# Mutating a nanobody against an AraC family regulator

The target was an AraC family transcriptional regulator from Pseudomonadota: MSDTAAWIDLHDDDTGPLVVGRAGTQVNHDTAPHSHRRGQLIGCRRGVLSVGADTGHWVIPARHAIWLPPGRPHSSRMHGPFTGWSLYVAGPACQSLPDSPCTVAVSPLLWEAALRCAERANALPDPVQDRLAGVILDELRSMVPRPLGLPMPSDARLLRIARGLLADPARRQSLQAWAGWAALSPRTLSRRFVAETSLSFTAWTQRVRLLRSLEWLADGQSVTQVALDLGYDSVSAFIALFKRELGRTPAAYFGRQAPADRRMPSKLT

The starting binder was a nanobody, numbered here sequentially along its chain: QVQLVESGGGLVQVGGSLRLSCVVSGSVGRIDAIGWYRQAPGKRREMVADIILGDDLEYAGSVKGRFTISRDNAKKTSYLQMNNVKPEDTGVYYCRLLSRGIYWGQGTQVTVSS

Predicted structure:
């Protein structure tokens, strides 16, 4: 994670270990659209990662990871100081993994295996690394995608609407108004949006606001400002929605108050 | 440290033209949208024109065909060309940038007189 451009160059080779990892911390780093031969899993400990591709947008908050299939062009933006890891999976090992990007929750087992993989920094295959890769791959095969992605429609008129909502998430426009803007009937807009994204127009719009909130909170915006900029009627309404969707309040989710157990053994000499 | 500075507002007669400019300074990263909003007295702020990711253009229905938004990336500047202005175009015009957050300029007054 400390040099994303160098990662792209280093991990385009399928001849090394089945899984290669790196860990690090990075601040305000964006990557231009790129691709690589290895599939990639990017896990988040702190901060938020946003990933964009032609088929959608994904947001990766703490305790989650994004799977990026081999060869798919994608770009990224890190929000706040990002701490995490990246695993690069050799193409042949990706055959049983999803063929489209998805966000998943990271199990404690996968988390520790990924960190161990990153620490080993192996350039050549070895049996220990291969066994570790096996555990990682088993965990990846069993993980269930989370609804932290935003599928983008392919139809040009629906795409215009989707891009408009991304550009102005606070906009409170009726389905009829959006349909008129894109020269579609309201019925056509509603039906095709579901057909192309698997989300109702309302659910899709709510998803935009949720994902933007994660990004902006991670970038240090206050809860109050985020609620206002997303067009919520009150800060309380925003907090309730955030808690309902993510299981915690915004403050708890981005937790500045993680209790430090000062009695915990230090490995410092 | 992102700043948006509008200029070009003022008094204009009905049917006349006016060009607003918005200069962006500071480190903005990738811009998701840049555009113009306006607020008439006693009304909510509304979108007038927007340049969205990938250079898609959006206009409010009330200004389509009369207003044109453009940008000059080298100068980090957005322009709103207002033609055939009407009394209902009177208001404060704000530049708005969407990037790592929402950023607003201070606003520039446009007054359309008969």
């Amino acid at each position: 994670m400390s040099d994303t451009a160098a990662w792209i160059d280093l991990h385009d080779d399928d001849t090394g270990p089945l899984v290669v990892g790196r860990a690090g911390t990075q601040v305000n780093h964006d990557t231009a659209p790129h691709s690589h031969r290895r599939g990639q899993l990017i896990g988040c400990r702190r901060g938020v990662l946003s990933v964009g591709a032609d088929t959608g947008h994904w947001v990766i908050p703490a305790r989650h990871a994004i799977w990026l299939p081999p060869g798919r062009p994608h770009s990224s933006r890190m929000h706040g100081p990002f701490t995490g890891w990246s695993l690069y999976v050799a193409g042949p090992a990706c055959q049983s993994l999803p063929d489209s990007p998805c966000t998943v929750a990271v199990s404690p087992l996968l988390w520790e295996a990924a960190l161990r993989c990153a620490e080993r920094a192996n350039a050549l295959p070895d049996p220990v690394q291969d066994r570790l890769a096996g555990v990682i791959l088993d965990e990846l095969r069993s993980m269930v995608p989370r609804p932290l992605g935003l599928p983008m429609p392919s139809d040009a008129r629906l795409l215009r609407i989707a891009r408009g909502l991304l550009a102005d998430p606070a906009r409170r426009q009726s389905l009829q108004a959006w349909a008129g803007w894109a020269a579609l009937s309201p019925r056509t807009l509603s039906r095709r949006f579901v057909a192309e994204t698997s989300l109702s127009f309302t659910a899709w719009t709510q998803r935009v606001r949720l994902l933007r909130s994660l990004e902006w909170l991670a970038d240090g915006q206050s809860v109050t400002q985020v609620a206002l900029d997303l067009g919520y009627d009150s800060v309380s309404a925003f907090i309730a929605l955030f808690k309902r969707e993510l299981g915690r309040t915004p403050a708890a989710y981005f937790g500045r108050q993680a209790p430090a157990d000062r009695r915990m053994p230090s490995k410092l000499t | 440290q992102v700043q948006l500075v509008e200029s070009g507002g003022g008094l204009v007669q009905v049917g006349g033209s006016l060009r607003l400019s918005c200069v962006v300074s500071g480190s903005v990263g990738r811009i998701d949208a840049i555009g113009w909003y306006r607020q008439a007295p006693g009304k909510r702020r509304e979108m007038v024109a927007d340049i969205i990711l990938g250079d898609d253009l959006e206009y409010a229905g009330s200004v389509k065909g009369r207003f044109t938004i453009s940008r000059d990336n080298a100068k980090k500047t957005s322009y709103l060309q207002m033609n055939n202005v009407k009394p209902e175009d009177t208001g404060v015009y704000y530049c708005r940038l969407l990037s790592r957050g929402i950023y607003w300029g201070q606003g520039t007054q446009v007054t359309v007189s008969s």

The site was mostly helical, with the target's Ala167 and Trp216 offering nonpolar surface among charged residues such as Arg163, Arg212 and Asp219. Arg77 joined from a strand and Asp168 from a loop. All structures and binding outcomes here are computed predictions, and none comes from an assay. Each trial mutated the parent sequence, meaning the best binder up to that point.

Trial 1. Aspartate 56, in CDR2, formed a salt bridge with the target's Arg163. Applied to the parent sequence, aspartate 56 to methionine was predicted to strongly disfavor binding. No reliable pose emerged. Methionine cannot pair with arginine's charge, which may explain the loss.

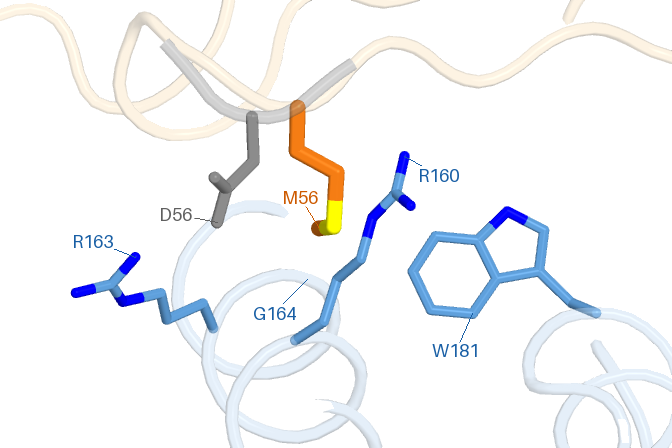
Aspartate 56 to methionine near Arg160 and Arg163, with the old side chain gray, the new one orange and target residues blue. These views use one predicted model apiece and draw its polar contacts as dashes; the text counts only contacts that most of the models share.

Trial 2. Isoleucine 102, in CDR3, rested against the target's Trp216 and Asp229. When isoleucine 102 to phenylalanine was introduced, the modelled complex was much weaker. The binder could not be placed with confidence, perhaps because a rigid ring fitted this spot poorly.

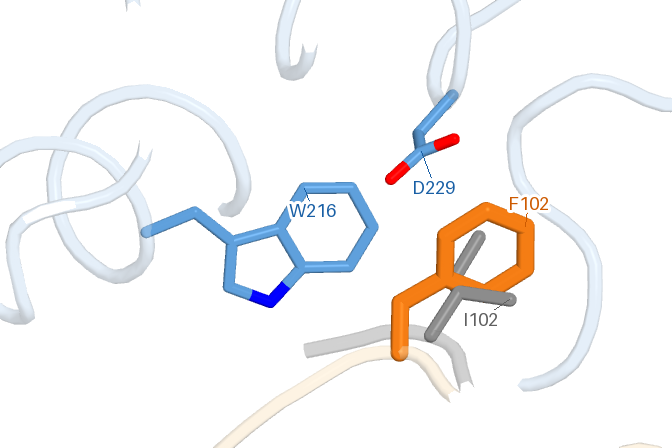
Isoleucine 102 to phenylalanine, overlaid on the parent's pose beside the target's Trp216 and Asp229.

Trial 3. Arginine 96 to glycine and isoleucine 102 to tyrosine came together. In CDR3, Arg96 had hydrogen-bonded to the backbone of the target's Ala167, while Ile102 met Trp216 and Asp229. Given both mutations, the binder was expected to bind far worse. Its pose was uncertain, and either the missing hydrogen bond or the added ring could have been responsible.

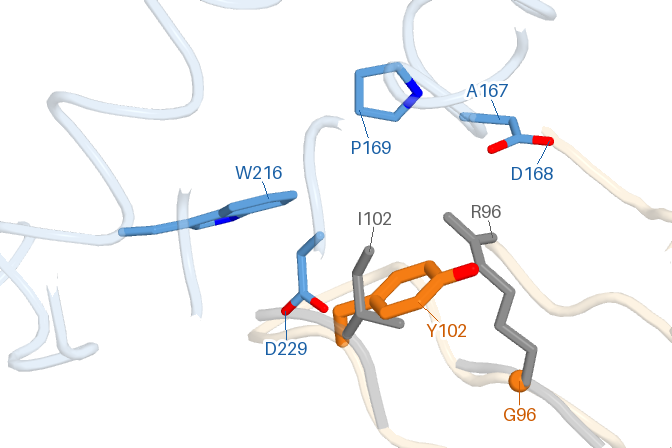
Arginine 96 to glycine and isoleucine 102 to tyrosine, overlaid on the parent's pose near the target's Ala167 and Trp216.

Trial 4. Arginine 30, in CDR1, lay against the target's Arg77 and made a backbone hydrogen bond to it, bringing two positive charges close. Arginine 30 to tyrosine strongly favored predicted binding and was carried forward. The ring packed against Arg77 and His79. The binder's Ser99 and Arg100 gained backbone hydrogen bonds to Trp216 and Gln221 respectively, though Arg100 lost its salt bridge to the target's Asp30. Trading repulsion for broad aromatic contact probably helped.

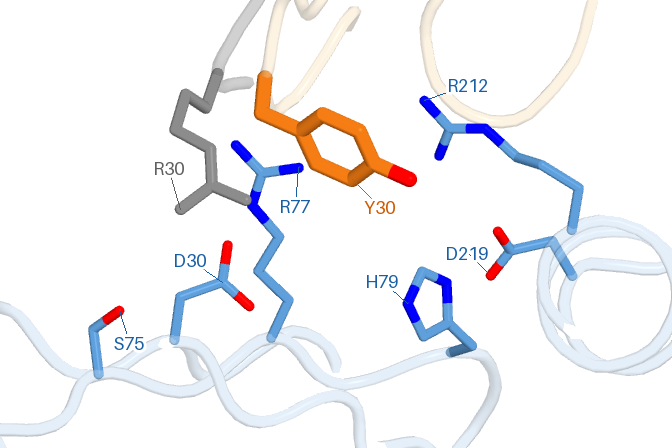
Arginine 30 to tyrosine beside the target's Arg77 and His79.

Trial 5. Next came isoleucine 102 to alanine, shortening the side chain that touched the target's Trp216 and Asp229. With it, the computed complex was much weaker and had no dependable pose. Neither growing nor shrinking this residue had helped, suggesting that the loop needed a close fit here.

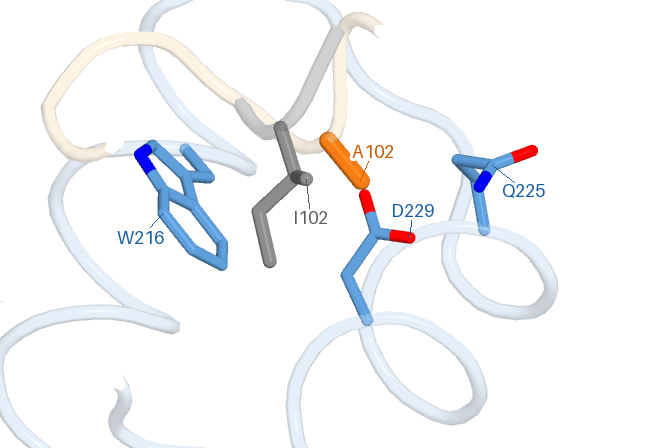
Isoleucine 102 to alanine, overlaid on the parent's pose near the target's Trp216 and Asp229.

Trial 6. Leucine 53, in CDR2, only grazed the target's Arg163. Given leucine 53 to phenylalanine, the binder was predicted to bind better, and this became the parent sequence. Phe53 lay against Arg163, Leu166 and Ala167, although the binder's Ala33 eased off Ala167. The larger ring probably covered helix surface that leucine had left unused.

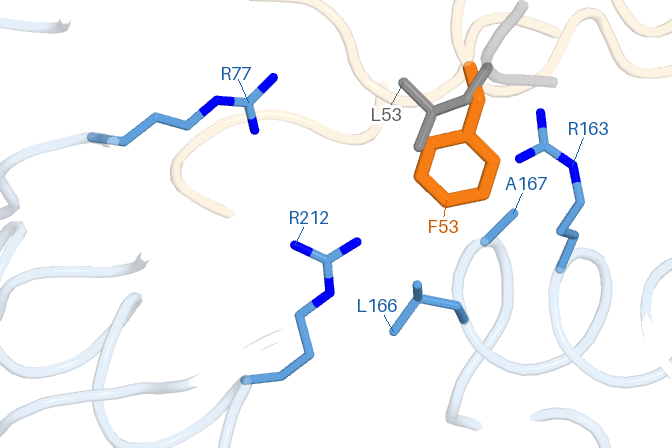
Leucine 53 to phenylalanine near the target's Arg163, Leu166 and Ala167.

Trial 7. Isoleucine 102 to alanine was tried again, now with Phe53 present and Ile102 still against the target's Trp216 and Asp229. Applied to this parent, it strongly disfavored predicted binding and left no trustworthy pose. The added CDR2 packing apparently could not offset the change in CDR3.

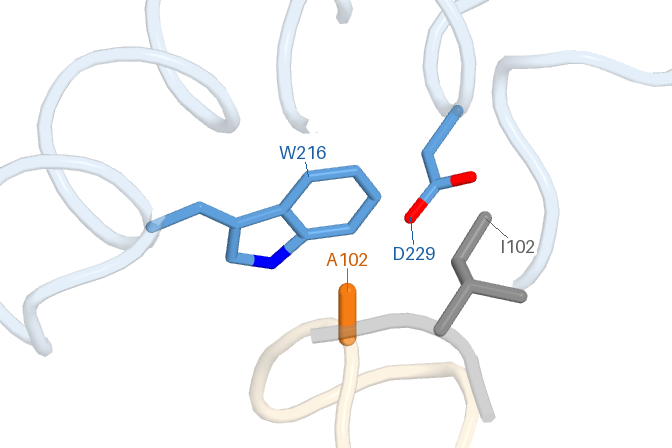
Isoleucine 102 to alanine beside the target's Trp216 and Asp229.

Trial 8. Tyrosine 30 spanned the target's Arg77 and His79. When tyrosine 30 to leucine was introduced, the modelled complex was weaker. Leucine touched the target's Asp30 and Arg77 but missed His79, and the backbone hydrogen bonds of the binder's Ser99 and Arg100 disappeared. Since leucine is also uncharged, tyrosine's ring seemed to contribute something beyond relief from repulsion.

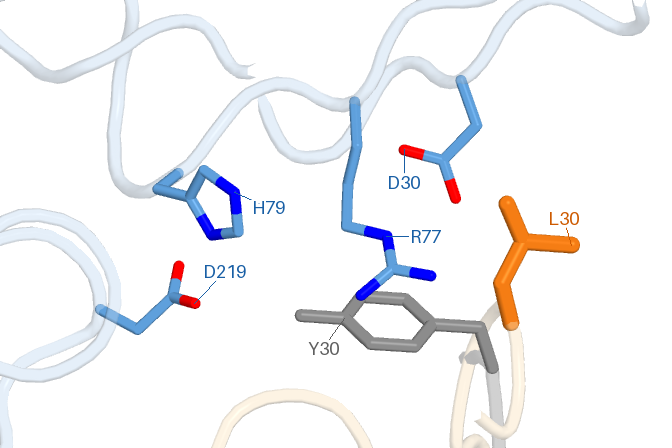
Tyrosine 30 to leucine near the target's Asp30, Arg77 and His79.

Trial 9. Glutamate 58, in CDR2, formed a salt bridge with the target's Arg160. Given glutamate 58 to asparagine, the binder was expected to bind about the same, and the parent was retained. Asn58 hydrogen-bonded to Arg160 and touched Trp181, while the binder's Asp56 switched its salt bridge from Arg163 to Arg160. This reshuffling may have compensated for the lost charge.

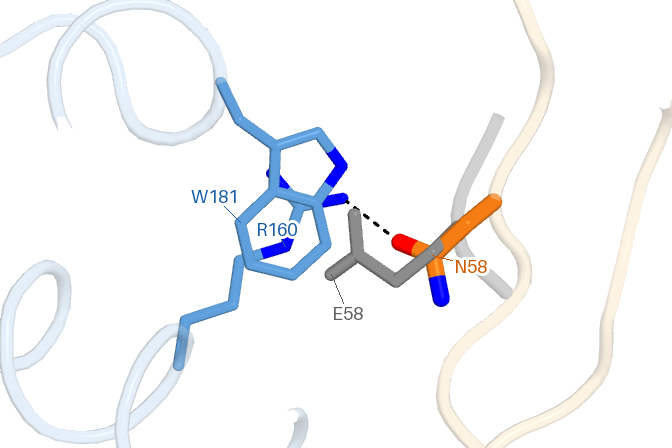
Glutamate 58 to asparagine near the target's Arg160 and Trp181.

Trial 10. Tyrosine 103, in CDR3, just brushed the target's Gln221. Applied to the parent sequence, tyrosine 103 to serine was predicted to strongly disfavor binding. No convincing pose was found. So light a contact does not explain the result, though the ring may have supported the loop's shape.

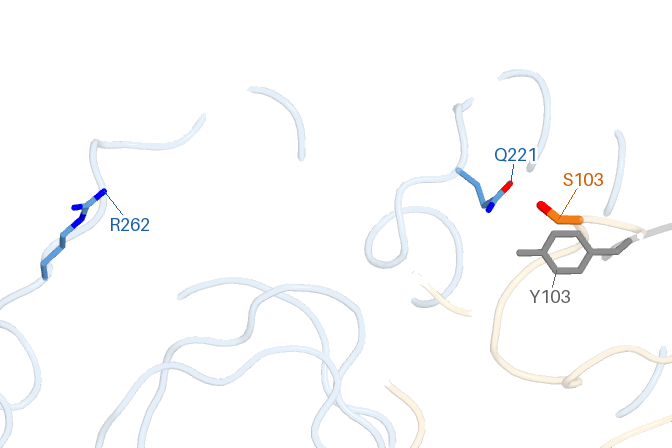
Tyrosine 103 to serine near the target's Gln221 and Arg262.

Trial 11. Tyrosine 30 to lysine was paired with isoleucine 102 to threonine. The old residues touched the target's Arg77 and His79, and Trp216 and Asp229, respectively. With both introduced, the computed complex was weaker. The pose shifted: Lys30 made just a backbone hydrogen bond to Arg77, Thr102 touched only Asp229, and the binder's Asp32 and Arg96 lost salt bridges to Arg212 and Asp168. Both mutations gave up packing, so either could have contributed.

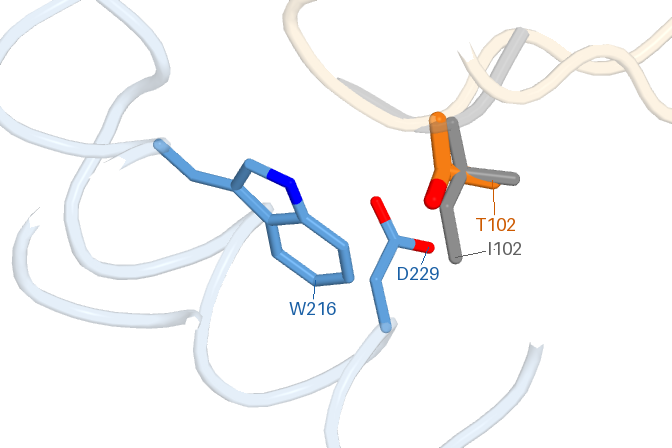
Isoleucine 102 to threonine beside the target's Trp216 and Asp229.

Trial 12. Isoleucine 52, in CDR2, sat against the target's Arg163 and Ala167. Given isoleucine 52 to glycine, the binder was predicted to bind worse. Glycine scarcely reached Ala167, and the binder's Glu58 lost its salt bridge to Arg160. Removing the side chain probably left a gap against the helix.

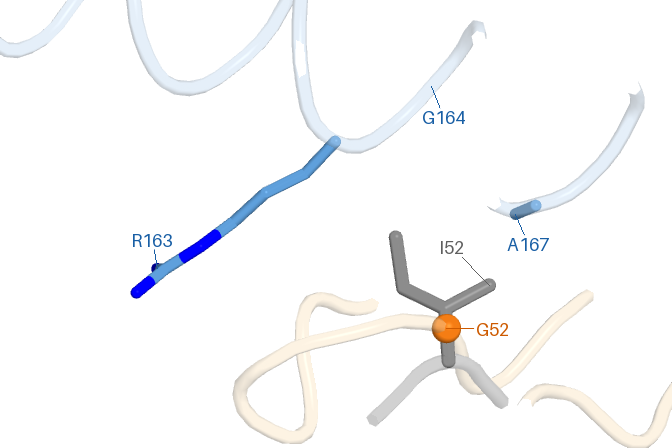
Isoleucine 52 to glycine near the target's Arg163 and Ala167.

Trial 13. Arginine 100 to leucine came with tyrosine 103 to methionine. Arg100 had a salt bridge to the target's Asp219 and hydrogen bonds to Met78, His79 and Gln221, while Tyr103 grazed Gln221. Together, the mutations strongly disfavored predicted binding and gave no reliable pose. Leucine cannot replace arginine's polar side-chain contacts, but losing Tyr103 had also been costly alone, so the cause remained unclear.

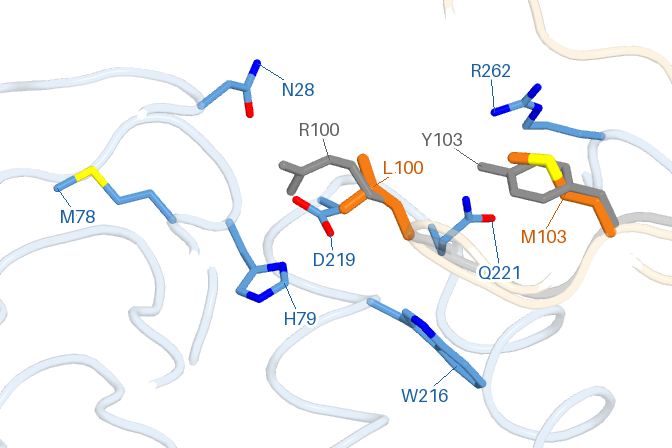
Arginine 100 to leucine and tyrosine 103 to methionine, overlaid on the parent's pose near the target's His79, Asp219 and Gln221.

Trial 14. Leucine 98 to isoleucine was combined with isoleucine 102 to alanine. In CDR3, Leu98 touched the target's Ala167 and Trp216, and Ile102 touched Trp216 and Asp229. When both were introduced, the modelled complex was tighter, and the pair was carried forward. Ile98 packed against Asp168, while Ala102 still reached Trp216 and Asp229. The binder's Tyr30 gained a hydrogen bond to Asp219, and Arg96 lost its bond to Ala167. Alanine alone had fared far worse on this same parent, so Ile98 seemed to let the loop settle differently. Ile98 was never tried alone.

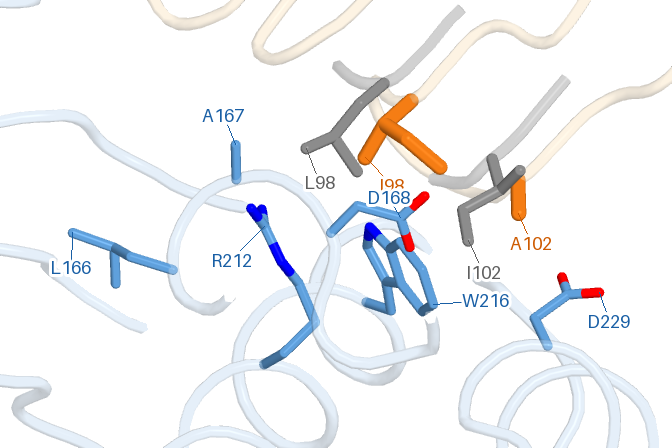
Leucine 98 to isoleucine and isoleucine 102 to alanine near the target's Asp168, Trp216 and Asp229.

Trial 15. Serine 99 to glutamine accompanied arginine 100 to leucine. These CDR3 residues made backbone hydrogen bonds to the target's Trp216 and Gln221 respectively, and Arg100 also lay against Asp219. Given both mutations, the binder was expected to bind far worse. It could not be confidently positioned. Leucine beside acidic Asp219 was a plausible cause, but the two effects could not be separated.

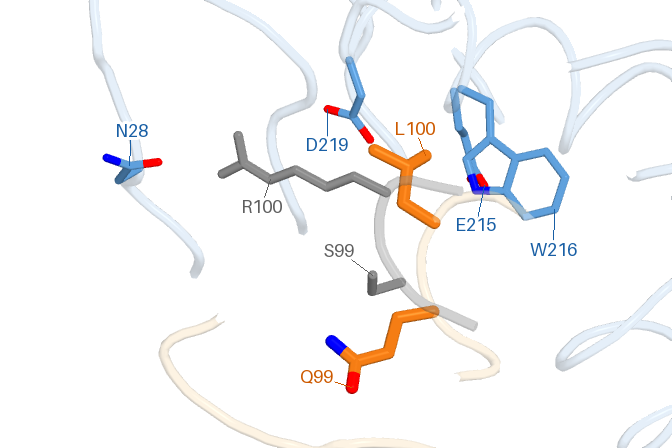
Serine 99 to glutamine and arginine 100 to leucine, overlaid on the parent's pose near the target's Trp216 and Asp219.

Trial 16. Isoleucine 52 still rested on the target's Arg163 and Ala167. Applied to the parent sequence, isoleucine 52 to tyrosine strongly disfavored predicted binding. Tyrosine touched Gly164 and Ala167 and hydrogen-bonded to Arg171, but the binder's Tyr30 lost its bond to Asp219, and its Asp50 came near the similarly charged Asp168. With glycine also worse, the position appeared to suit a medium-sized side chain.

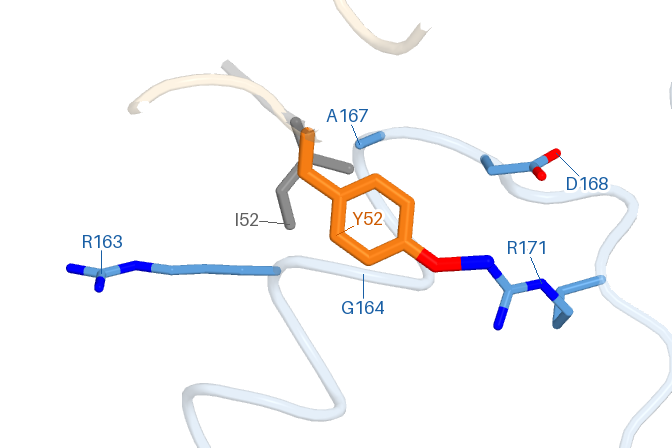
Isoleucine 52 to tyrosine near the target's Gly164, Ala167 and Arg171.

Trial 17. Alanine 33, in CDR1, made only glancing contact with the target's Ala167. When alanine 33 to serine was introduced, the computed complex was weaker. Serine pressed against Ala167, while the binder's Tyr30 lost its contacts with His79 and Asp219. A hydroxyl may have been a poor match for this nonpolar spot.

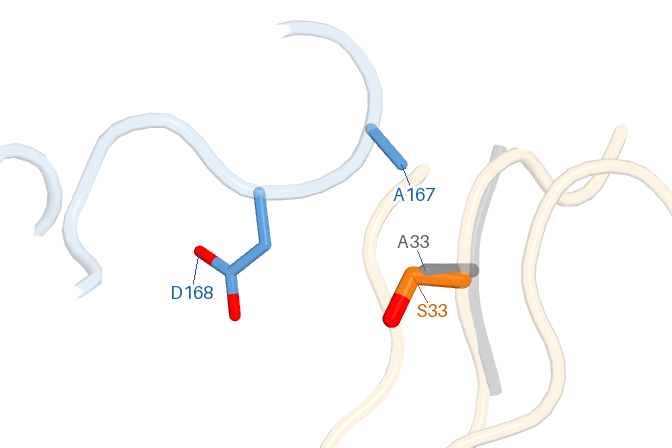
Alanine 33 to serine beside the target's Ala167 and Asp168.

The best design came from trial 14, carrying Tyr30, Phe53, Ile98 and Ala102. It had a confidently modelled interface and was predicted to bind far better than the start.

Its sequence was: QVQLVESGGGLVQVGGSLRLSCVVSGSVGYIDAIGWYRQAPGKRREMVADIIFGDDLEYAGSVKGRFTISRDNAKKTSYLQMNNVKPEDTGVYYCRLISRGAYWGQGTQVTVSS

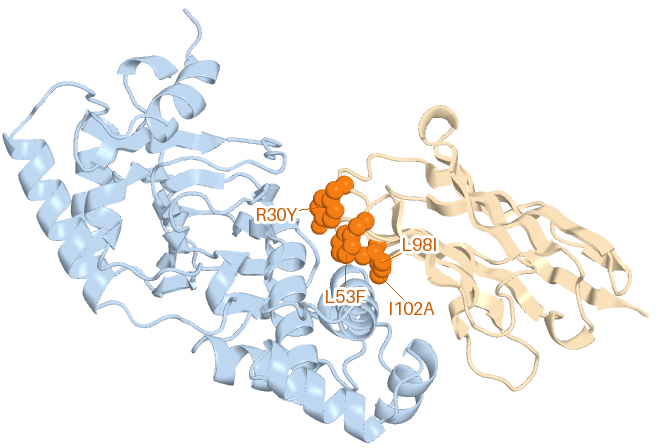
The whole final complex, with the target pale blue, the binder pale orange and side chains that differ from the start as orange spheres.

For this target, the predictions favored aromatic rings at two binder positions: tyrosine at 30, across the target's Arg77 and His79, and phenylalanine at 53, along Arg163, Leu166 and Ala167. Nearby, they preferred a medium hydrophobic residue at 52 and alanine over serine at 33. Acidic binder residues met the target's arginines, with Asp32 pairing with Arg77 and Arg212, and Asp56 with Arg163, while position 58 accepted glutamate or asparagine.

In CDR3, the best model kept Arg96 against the target's Asp168, Ser99 and Arg100 along Trp216, Asp219 and Gln221, and Tyr103 at Gln221. Alanine at 102 was favored only alongside isoleucine at 98. The predictions argued against rings at 52 or 102, a positive charge at 30, and losing Asp56 or Tyr103. Replacing Arg96 or Arg100 also looked risky, though neither was mutated alone.